Shaping a minibinder against an eel immunoglobulin domain

A phenylalanine sits on a loop of the target, among prolines, valines and charged side chains. The target is an immunoglobulin domain-containing protein from eels (Anguilliformes), possibly just one domain of it, and the binder is a helical protein of 89 residues. All structures and binding outcomes here are computed, and none is measured in the lab.

The target sequence: MNTETILGSLAVTIFLLPGVLSDGWSVQHPAGPIYAVPGSAVIIPCLYGYPDPGQRYRVRSVMWCRNQAYCVTPRYVYHSEGIFPELAYQGRVEYLGDEANNCTLKINDLRVSDSGMYVFRFITDHPVEKLPGQAGVLLLVTGKTAGFLKSI

The starting binder: MASELLRELESAIQAFENANRYTFDDARFRALKKFSAFLESGEATEDEVNFFIDKFAAALERMGFSSEELEELRQGFQEMYERYRRRHQ

Co-folded model of the target and the binder:
Amino acid sequence: MNTETILGSLAVTIFLLPGVLSDGWSVQHPAGPIYAVPGSAVIIPCLYGYPDPGQRYRVRSVMWCRNQAYCVTPRYVYHSEGIFPELAYQGRVEYLGDEANNCTLKINDLRVSDSGMYVFRFITDHPVEKLPGQAGVLLLVTGKTAGFLKSI
Amino acid sequence: MASELLRELESAIQAFENANRYTFDDARFRALKKFSAFLESGEATEDEVNFFIDKFAAALERMGFSSEELEELRQGFQEMYERYRRRHQ
Repeated sequence: MNTETILGSLAVTIFLLPGVLSDGWSVQHPAGPIYAVPGSAVIIPCLYGYPDPGQRYRVRSVMWCRNQAYCVTPRYVYHSEGIFPELAYQGRVEYLGDEANNCTLKINDLRVSDSGMYVFRFITDHPVEKLPGQAGVLLLVTGKTAGFLKSI
Repeated sequence: MASELLRELESAIQAFENANRYTFDDARFRALKKFSAFLESGEATEDEVNFFIDKFAAALERMGFSSEELEELRQGFQEMYERYRRRHQ
């Protein structure tokens, strides 16, 4: 998403309009890749927020997906409502966050197939939703040990 | 004619189709919740599932999702339907 997109399309850029993209609407996680080996666990630190200084609104749903910028495909690593769970993660995922500002996720017993871009989304009862698609955090699970990791 | 769950799903998808840029995410997830309940019921037919997928994808297309993103979404819905169908065999 870029400045030209913001200026050229209200429907696509609703999440990127200057007045709509306030400091309060955010998802924050590590910018760089997280490296891990199969069989280990990973914690993806994550914080989120939206404009609610009076604690007037509530978070309705939180979700983590893999390789989806908007978490729109019904295939979730974690969903607070328990809908459409990706089967490969059954029993291996712990949501360590809350429904306020912590979105930290833990994945146990990592597999090479868990590699990918992990994206967090949340839905509130706030009358105006401003969270754009997210780049996410890259998780790289590799069967190689020190030699391969040194070349990354 | 239609089951209660199907009527609730149709209502939720209609609300999603009519959502504006301010209500889009909430309406989308409400529609997904109703769809999940419909699939869990074991009452969903393939034609009803495809109808929902087409309506859901059309709404996302209007919001600017690419054809590539929409194809991935359709595949995701089909995978979830197949999983639910096998559980209700």

That phenylalanine is the target's F84, and the binder's second and fourth helices both rest against it. Each trial alters the binder and is compared with the parent, meaning the best design so far.

Would swapping the starting design for its M80F variant improve predicted binding? Yes, greatly, and it becomes the parent. On helix 4, methionine touches only the target's F84, whereas phenylalanine also reaches P85, and the binder's F77 joins in against F84. A rigid ring probably fills this hydrophobic patch better than a flexible chain.

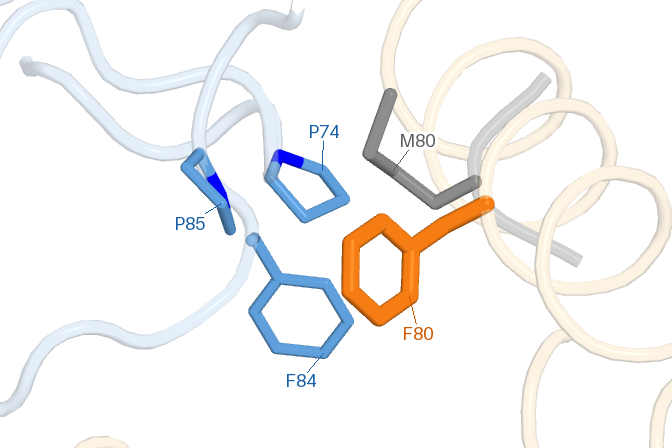
M80F beside target P74, F84 and P85, with the old side chain gray, the new one orange and target residues blue. Dashes in these pictures mark polar contacts in a single prediction; a bond that most other predictions lack is treated as absent in the text.

Would you expect F29Y+K33Y to loosen the modelled hold? Yes, severely, and the binder can no longer be placed reliably. In the parent, these helix 2 residues meet the target's E81, with F29 also touching S61 and K33 forming a salt bridge. Losing that charge or crowding in a hydroxyl could each be responsible.

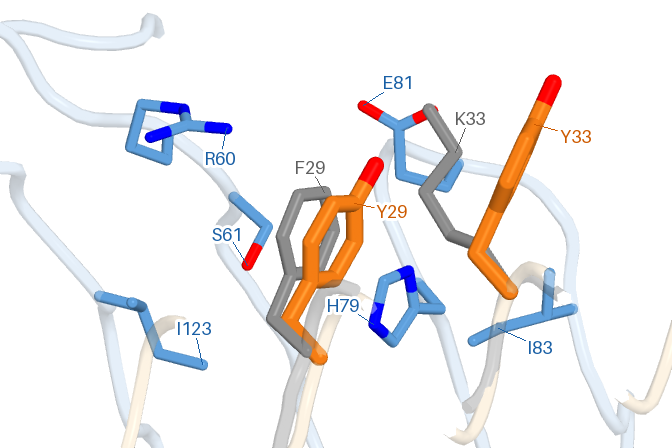
F29Y+K33Y laid onto the parent's pose, near target R60, S61, H79, E81, I83 and I123.

Following G76I+F80M, how does predicted binding compare with the parent's? It is far worse, again with no trustworthy pose. The pair removes the helpful ring and puts a branched side chain where glycine grazes the target's P74 and R75. Crowding may compound the loss of the ring.

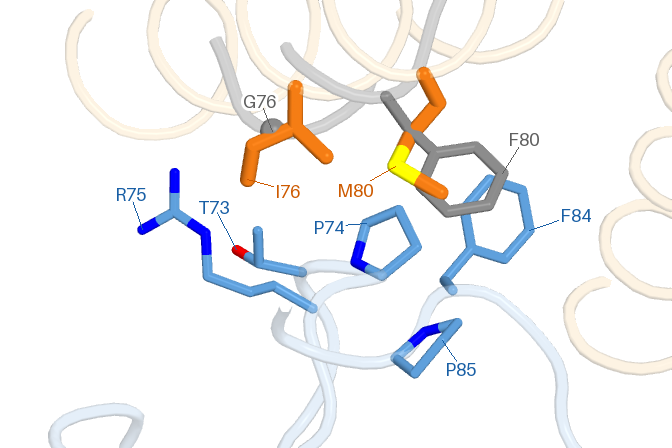
G76I+F80M near target T73, P74, R75, F84 and P85.

Does D26L strengthen, weaken or preserve binding, by your best estimate? The prediction is a large strengthening, and the change is kept. On helix 2, aspartate forms a salt bridge with the target's R60, while leucine lies against R60, I123 and D125. Covering isoleucine and the carbon portions of charged side chains seems worth more than the ion pair.

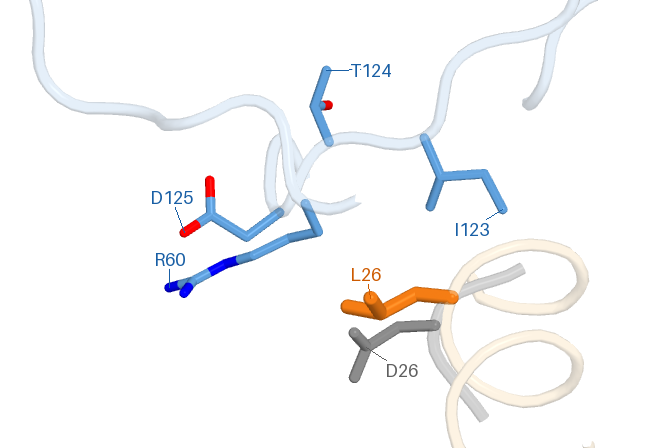
D26L beside target R60, I123, T124 and D125.

True or false: L32F+F65L changes predicted binding very little? False, it deteriorates. Position 32 on helix 2 touches the target's F84 either way. In the loop before helix 4, F65 spans the target's Y70 and V72, but leucine reaches only V72. That shorter reach is a plausible cause, though the changes come together.

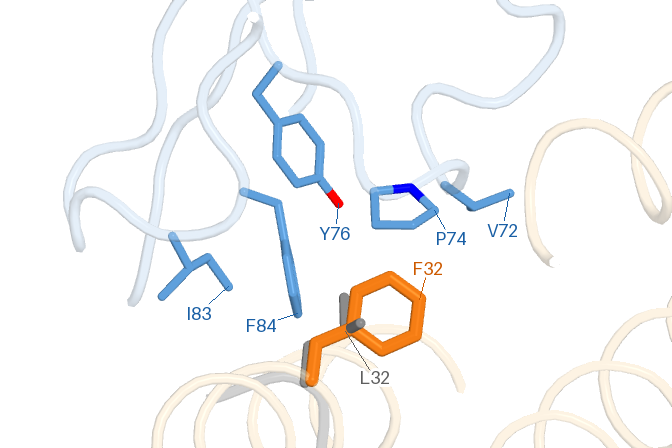
L32F beside target V72, P74, Y76, I83 and F84.

Would taking F65Y in place of the parent improve the modelled interaction? No, it is a major setback. Tyrosine still meets the target's Y70 and V72, but the binder's L26 loses target I123 and its R28 loses target V72. The added hydroxyl may shift the fit, although the local contacts do not explain so large a drop.

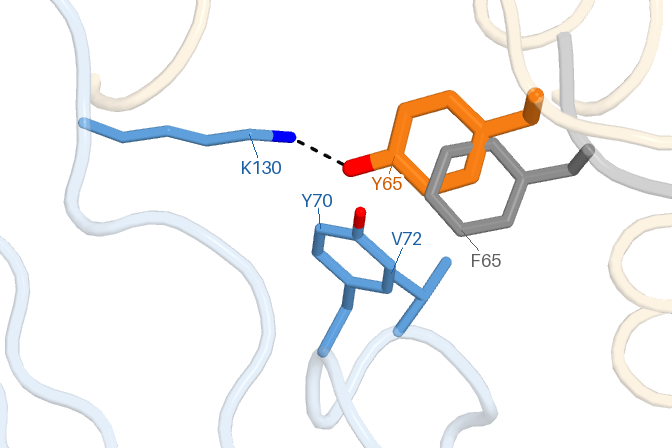
F65Y beside target Y70, V72 and K130.

Should Q75M+G76A loosen the predicted grip? No, it tightens it, and the pair is carried forward. Position 75 only brushes the target's R75 before and after, while alanine at 76 settles against P74 and R75, which glycine merely grazes. A methyl group could fill a small gap and steady helix 4, but neither change is tested alone.

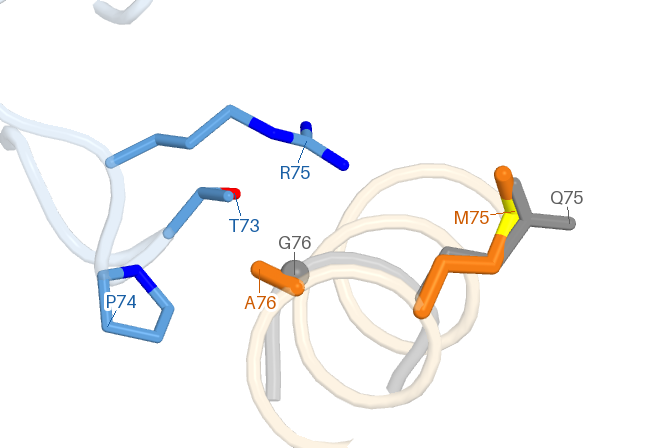
Q75M+G76A near target T73, P74 and R75.

With R28M+F65M, how does the binder fare against the parent? It is predicted to bind far worse. On helix 2, R28 hydrogen-bonds to the backbone of the target's C71, which a methionine side chain cannot replicate, and M65 gives up target Y70. Both methionines keep only target V72. Any relief from removing a positive charge near the target's R121 appears insufficient.

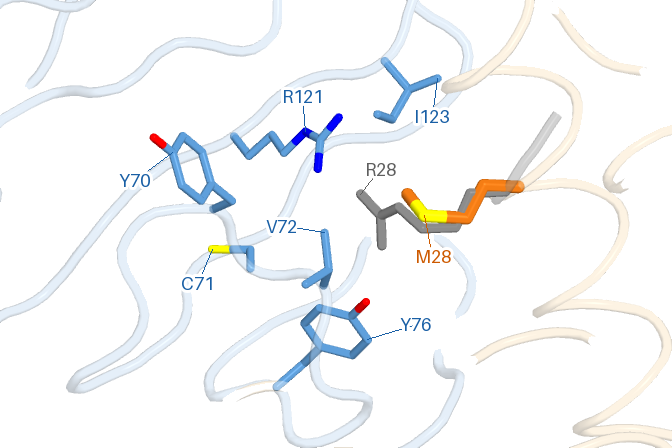
R28M beside target Y70, C71, V72, Y76, R121 and I123.

What is your estimate for F80I: stronger, weaker or preserved binding? Preserved, by this prediction, so the parent stays. Isoleucine keeps the target's F84 and trades P85 for P74, while the binder's L39 and F77 slip off F84. A branched hydrophobic side chain can apparently serve here as well as a ring.

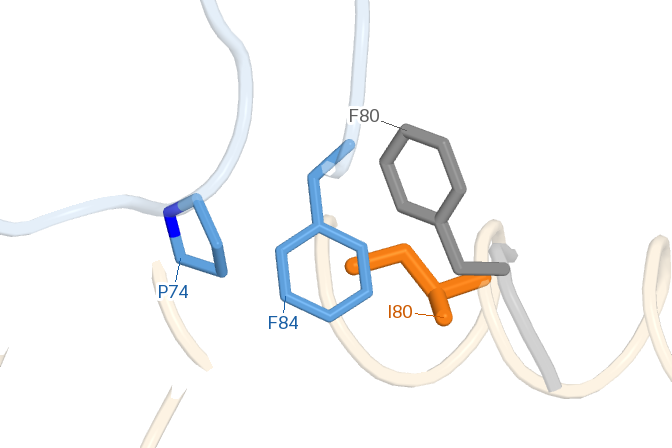
F80I near target P74 and F84, with the parent laid onto the new pose.

Is it true that A76Q makes little difference to computed binding? No, binding deteriorates sharply. Glutamine keeps the target's R75 but moves from P74 to T73. The binder also loses the R28 bond to target C71, the F65 contact with target Y70 and the E79 salt bridge to target R75. The longer side chain probably displaces the binder.

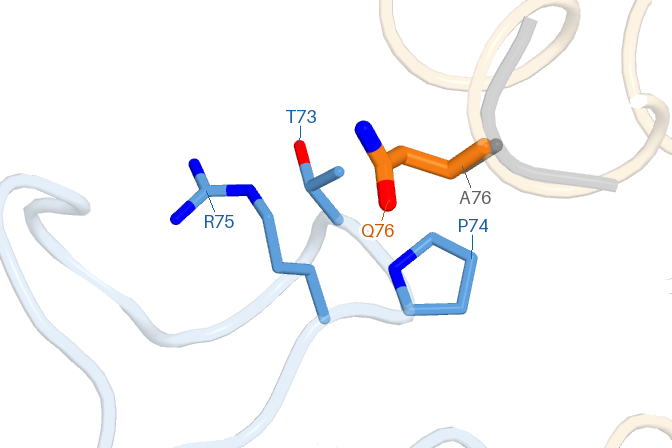
A76Q near target T73, P74 and R75, with the parent laid onto the new pose.

Would switching to E72Y improve predicted binding? No, it is a setback. Both side chains at this helix 4 position only skim the target's T73 and R75, so the ring gains nothing. The binder's R28 loses its bond to target C71, perhaps through a small shift in fit.

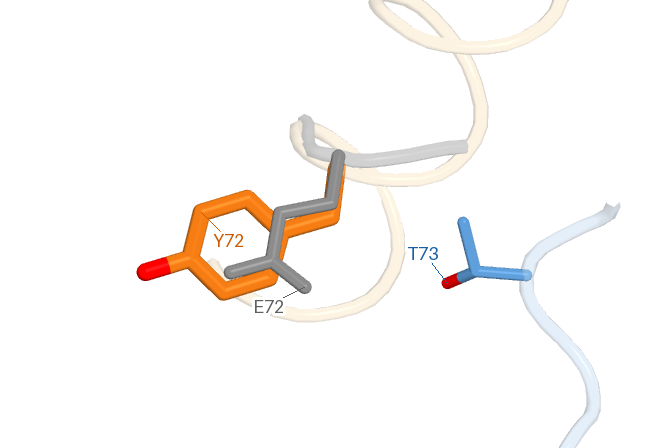
E72Y beside target T73.

Do you expect R21Y+D25V to slacken the modelled hold? Yes, greatly. Loop position 21 remains at the fringe, brushing the target's V128 instead of E129. On helix 2, D25 gives up a salt bridge with target R121 and contact with I123, and valine finds only E129. The lost bridge is the likelier cause, though it is not isolated.

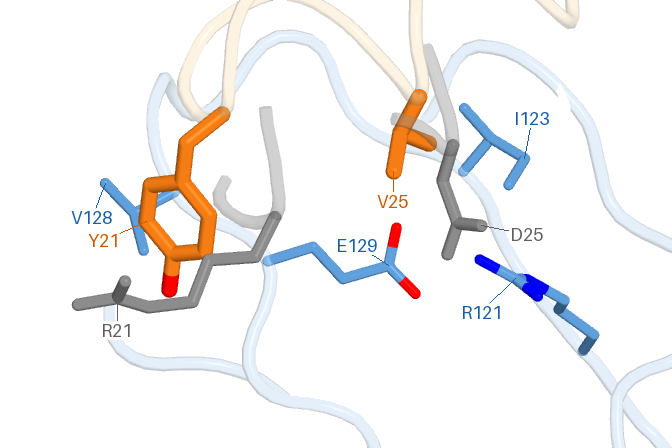
R21Y+D25V near target R121, I123, V128 and E129.

After A76W, how does computed binding compare with the parent's? It is far worse. Tryptophan keeps the target's P74 and R75, reaches P85 and E86, and hydrogen-bonds to the P74 backbone. Yet the binder's R28, L60 and F65 lose target C71, V72 and Y70, respectively. As with glutamine, bulk here seems to unseat the neighbouring interface.

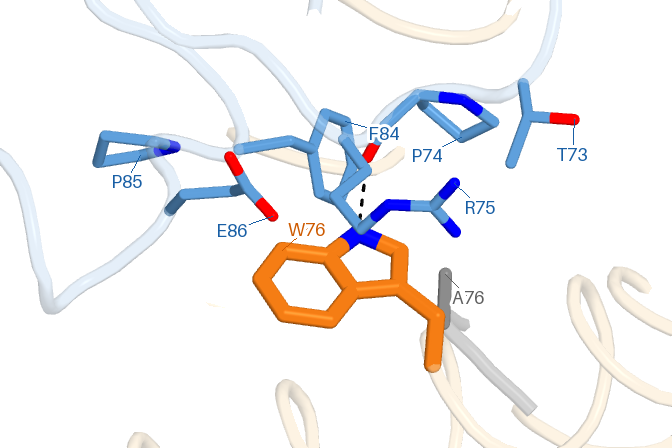
A76W beside target T73, P74, R75, F84, P85 and E86.

Would you estimate that E72Q strengthens, weakens or preserves binding? It is predicted to preserve it and is not kept. Glutamine hydrogen-bonds to the target's R75, which glutamate only skims. The negative charge looks dispensable, so tyrosine's earlier cost more likely reflects its bulk or shape.

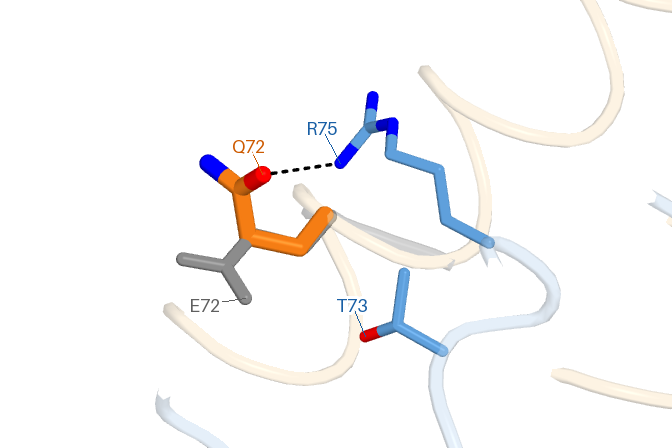
E72Q beside target T73 and R75.

True or false: L32F alone changes modelled binding very little? True, and the parent stands. The ring keeps the target's F84 and adds P74, and the binder's R28 gains hydrogen bonds to target Y76 and the Y70 backbone, with no net benefit. This points to F65L as the liability in the earlier pair, although the parent has since changed.

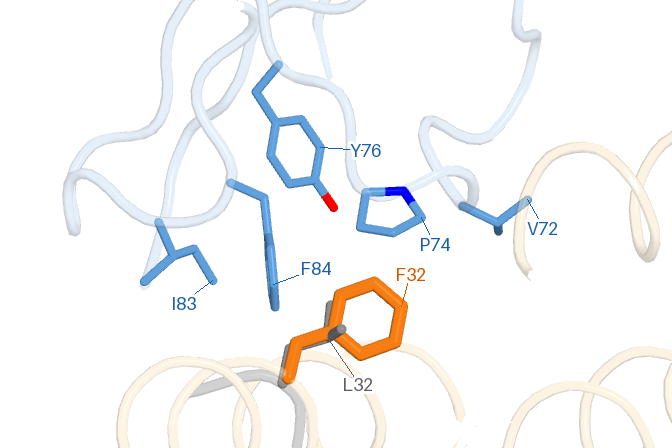
L32F beside target V72, P74, Y76, I83 and F84.

Would replacing the parent with R28D+R83N improve predicted binding? No, it is a severe setback, with no reliable pose. Aspartate might seem to suit the target's nearby R121, but it lacks arginine's reach to V72 and its ability to donate a bond to C71. R83N also shortens a helix 4 side chain that rests on target L87, so either could be at fault.

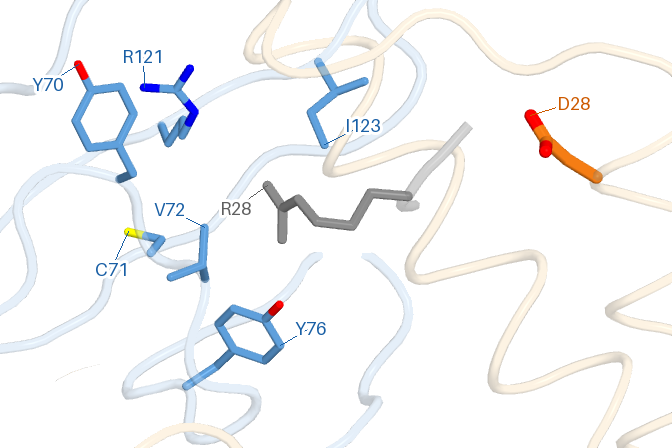
R28D laid onto the parent's pose, near target Y70, C71, V72, Y76, R121 and I123.

Would you expect K33Y+L73M to loosen the computed hold? Yes, it loosens. Tyrosine still touches the target's E81 but cannot form lysine's salt bridge, and the binder's F29 loses target R60. On helix 4, methionine meets target P74 as leucine does. The missing charge is a reasonable suspect, though K33Y is never tried alone.

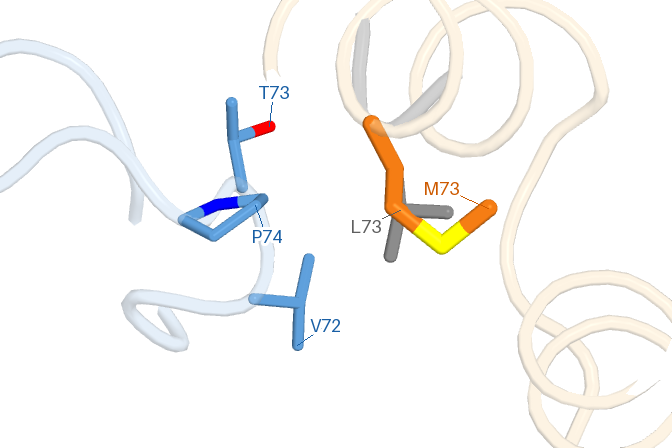
L73M beside target V72, T73 and P74.

Following R21W, how does the binder compare with the parent? It is predicted to bind comparably, and the change is not adopted. Arginine hardly reaches the target's E129, while tryptophan lies against Y70 and K130, with a backbone hydrogen bond to K130. The contacts do not explain why this brings no gain.

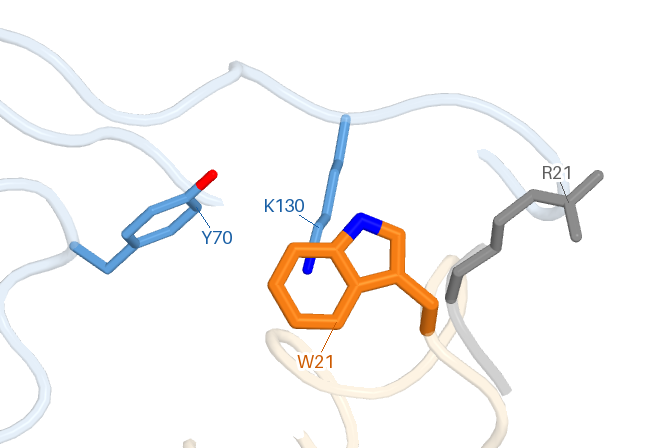
R21W beside target Y70 and K130.

The best design overall carries D26L+Q75M+G76A+M80F. It has a confidently modelled interface and is predicted to bind far better than the start.

The final binder: MASELLRELESAIQAFENANRYTFDLARFRALKKFSAFLESGEATEDEVNFFIDKFAAALERMGFSSEELEELRMAFQEFYERYRRRHQ

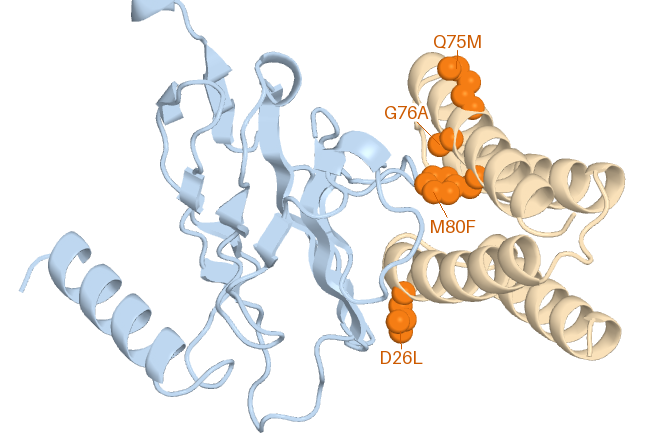
The whole final complex, with the target pale blue, the binder pale orange and side chains that differ from the start as orange spheres.

The predictions favor hydrophobic cover for the target's P74, F84 and P85, with phenylalanine or isoleucine at binder position 80, supported by L39, F77 and leucine or phenylalanine at 32. They favor leucine over aspartate at binder position 26, beside F29 against the target's R60 and I123, and phenylalanine at 65 across target Y70 and V72. Binder position 76 does best small, with alanine facing target P74 and R75.

They also favor keeping the binder's polar links: D25 to target R121, K33 to target E81 and R28 to the target's C71 backbone, though each residue is replaced only alongside another change. The choices to avoid, by these predictions, are bulk at binder position 76, tyrosine at 65 or 72, and probably non-aromatic replacements at 65. Extra contacts, whether at the fringe or from an oversized side chain, are no assurance of better predicted binding.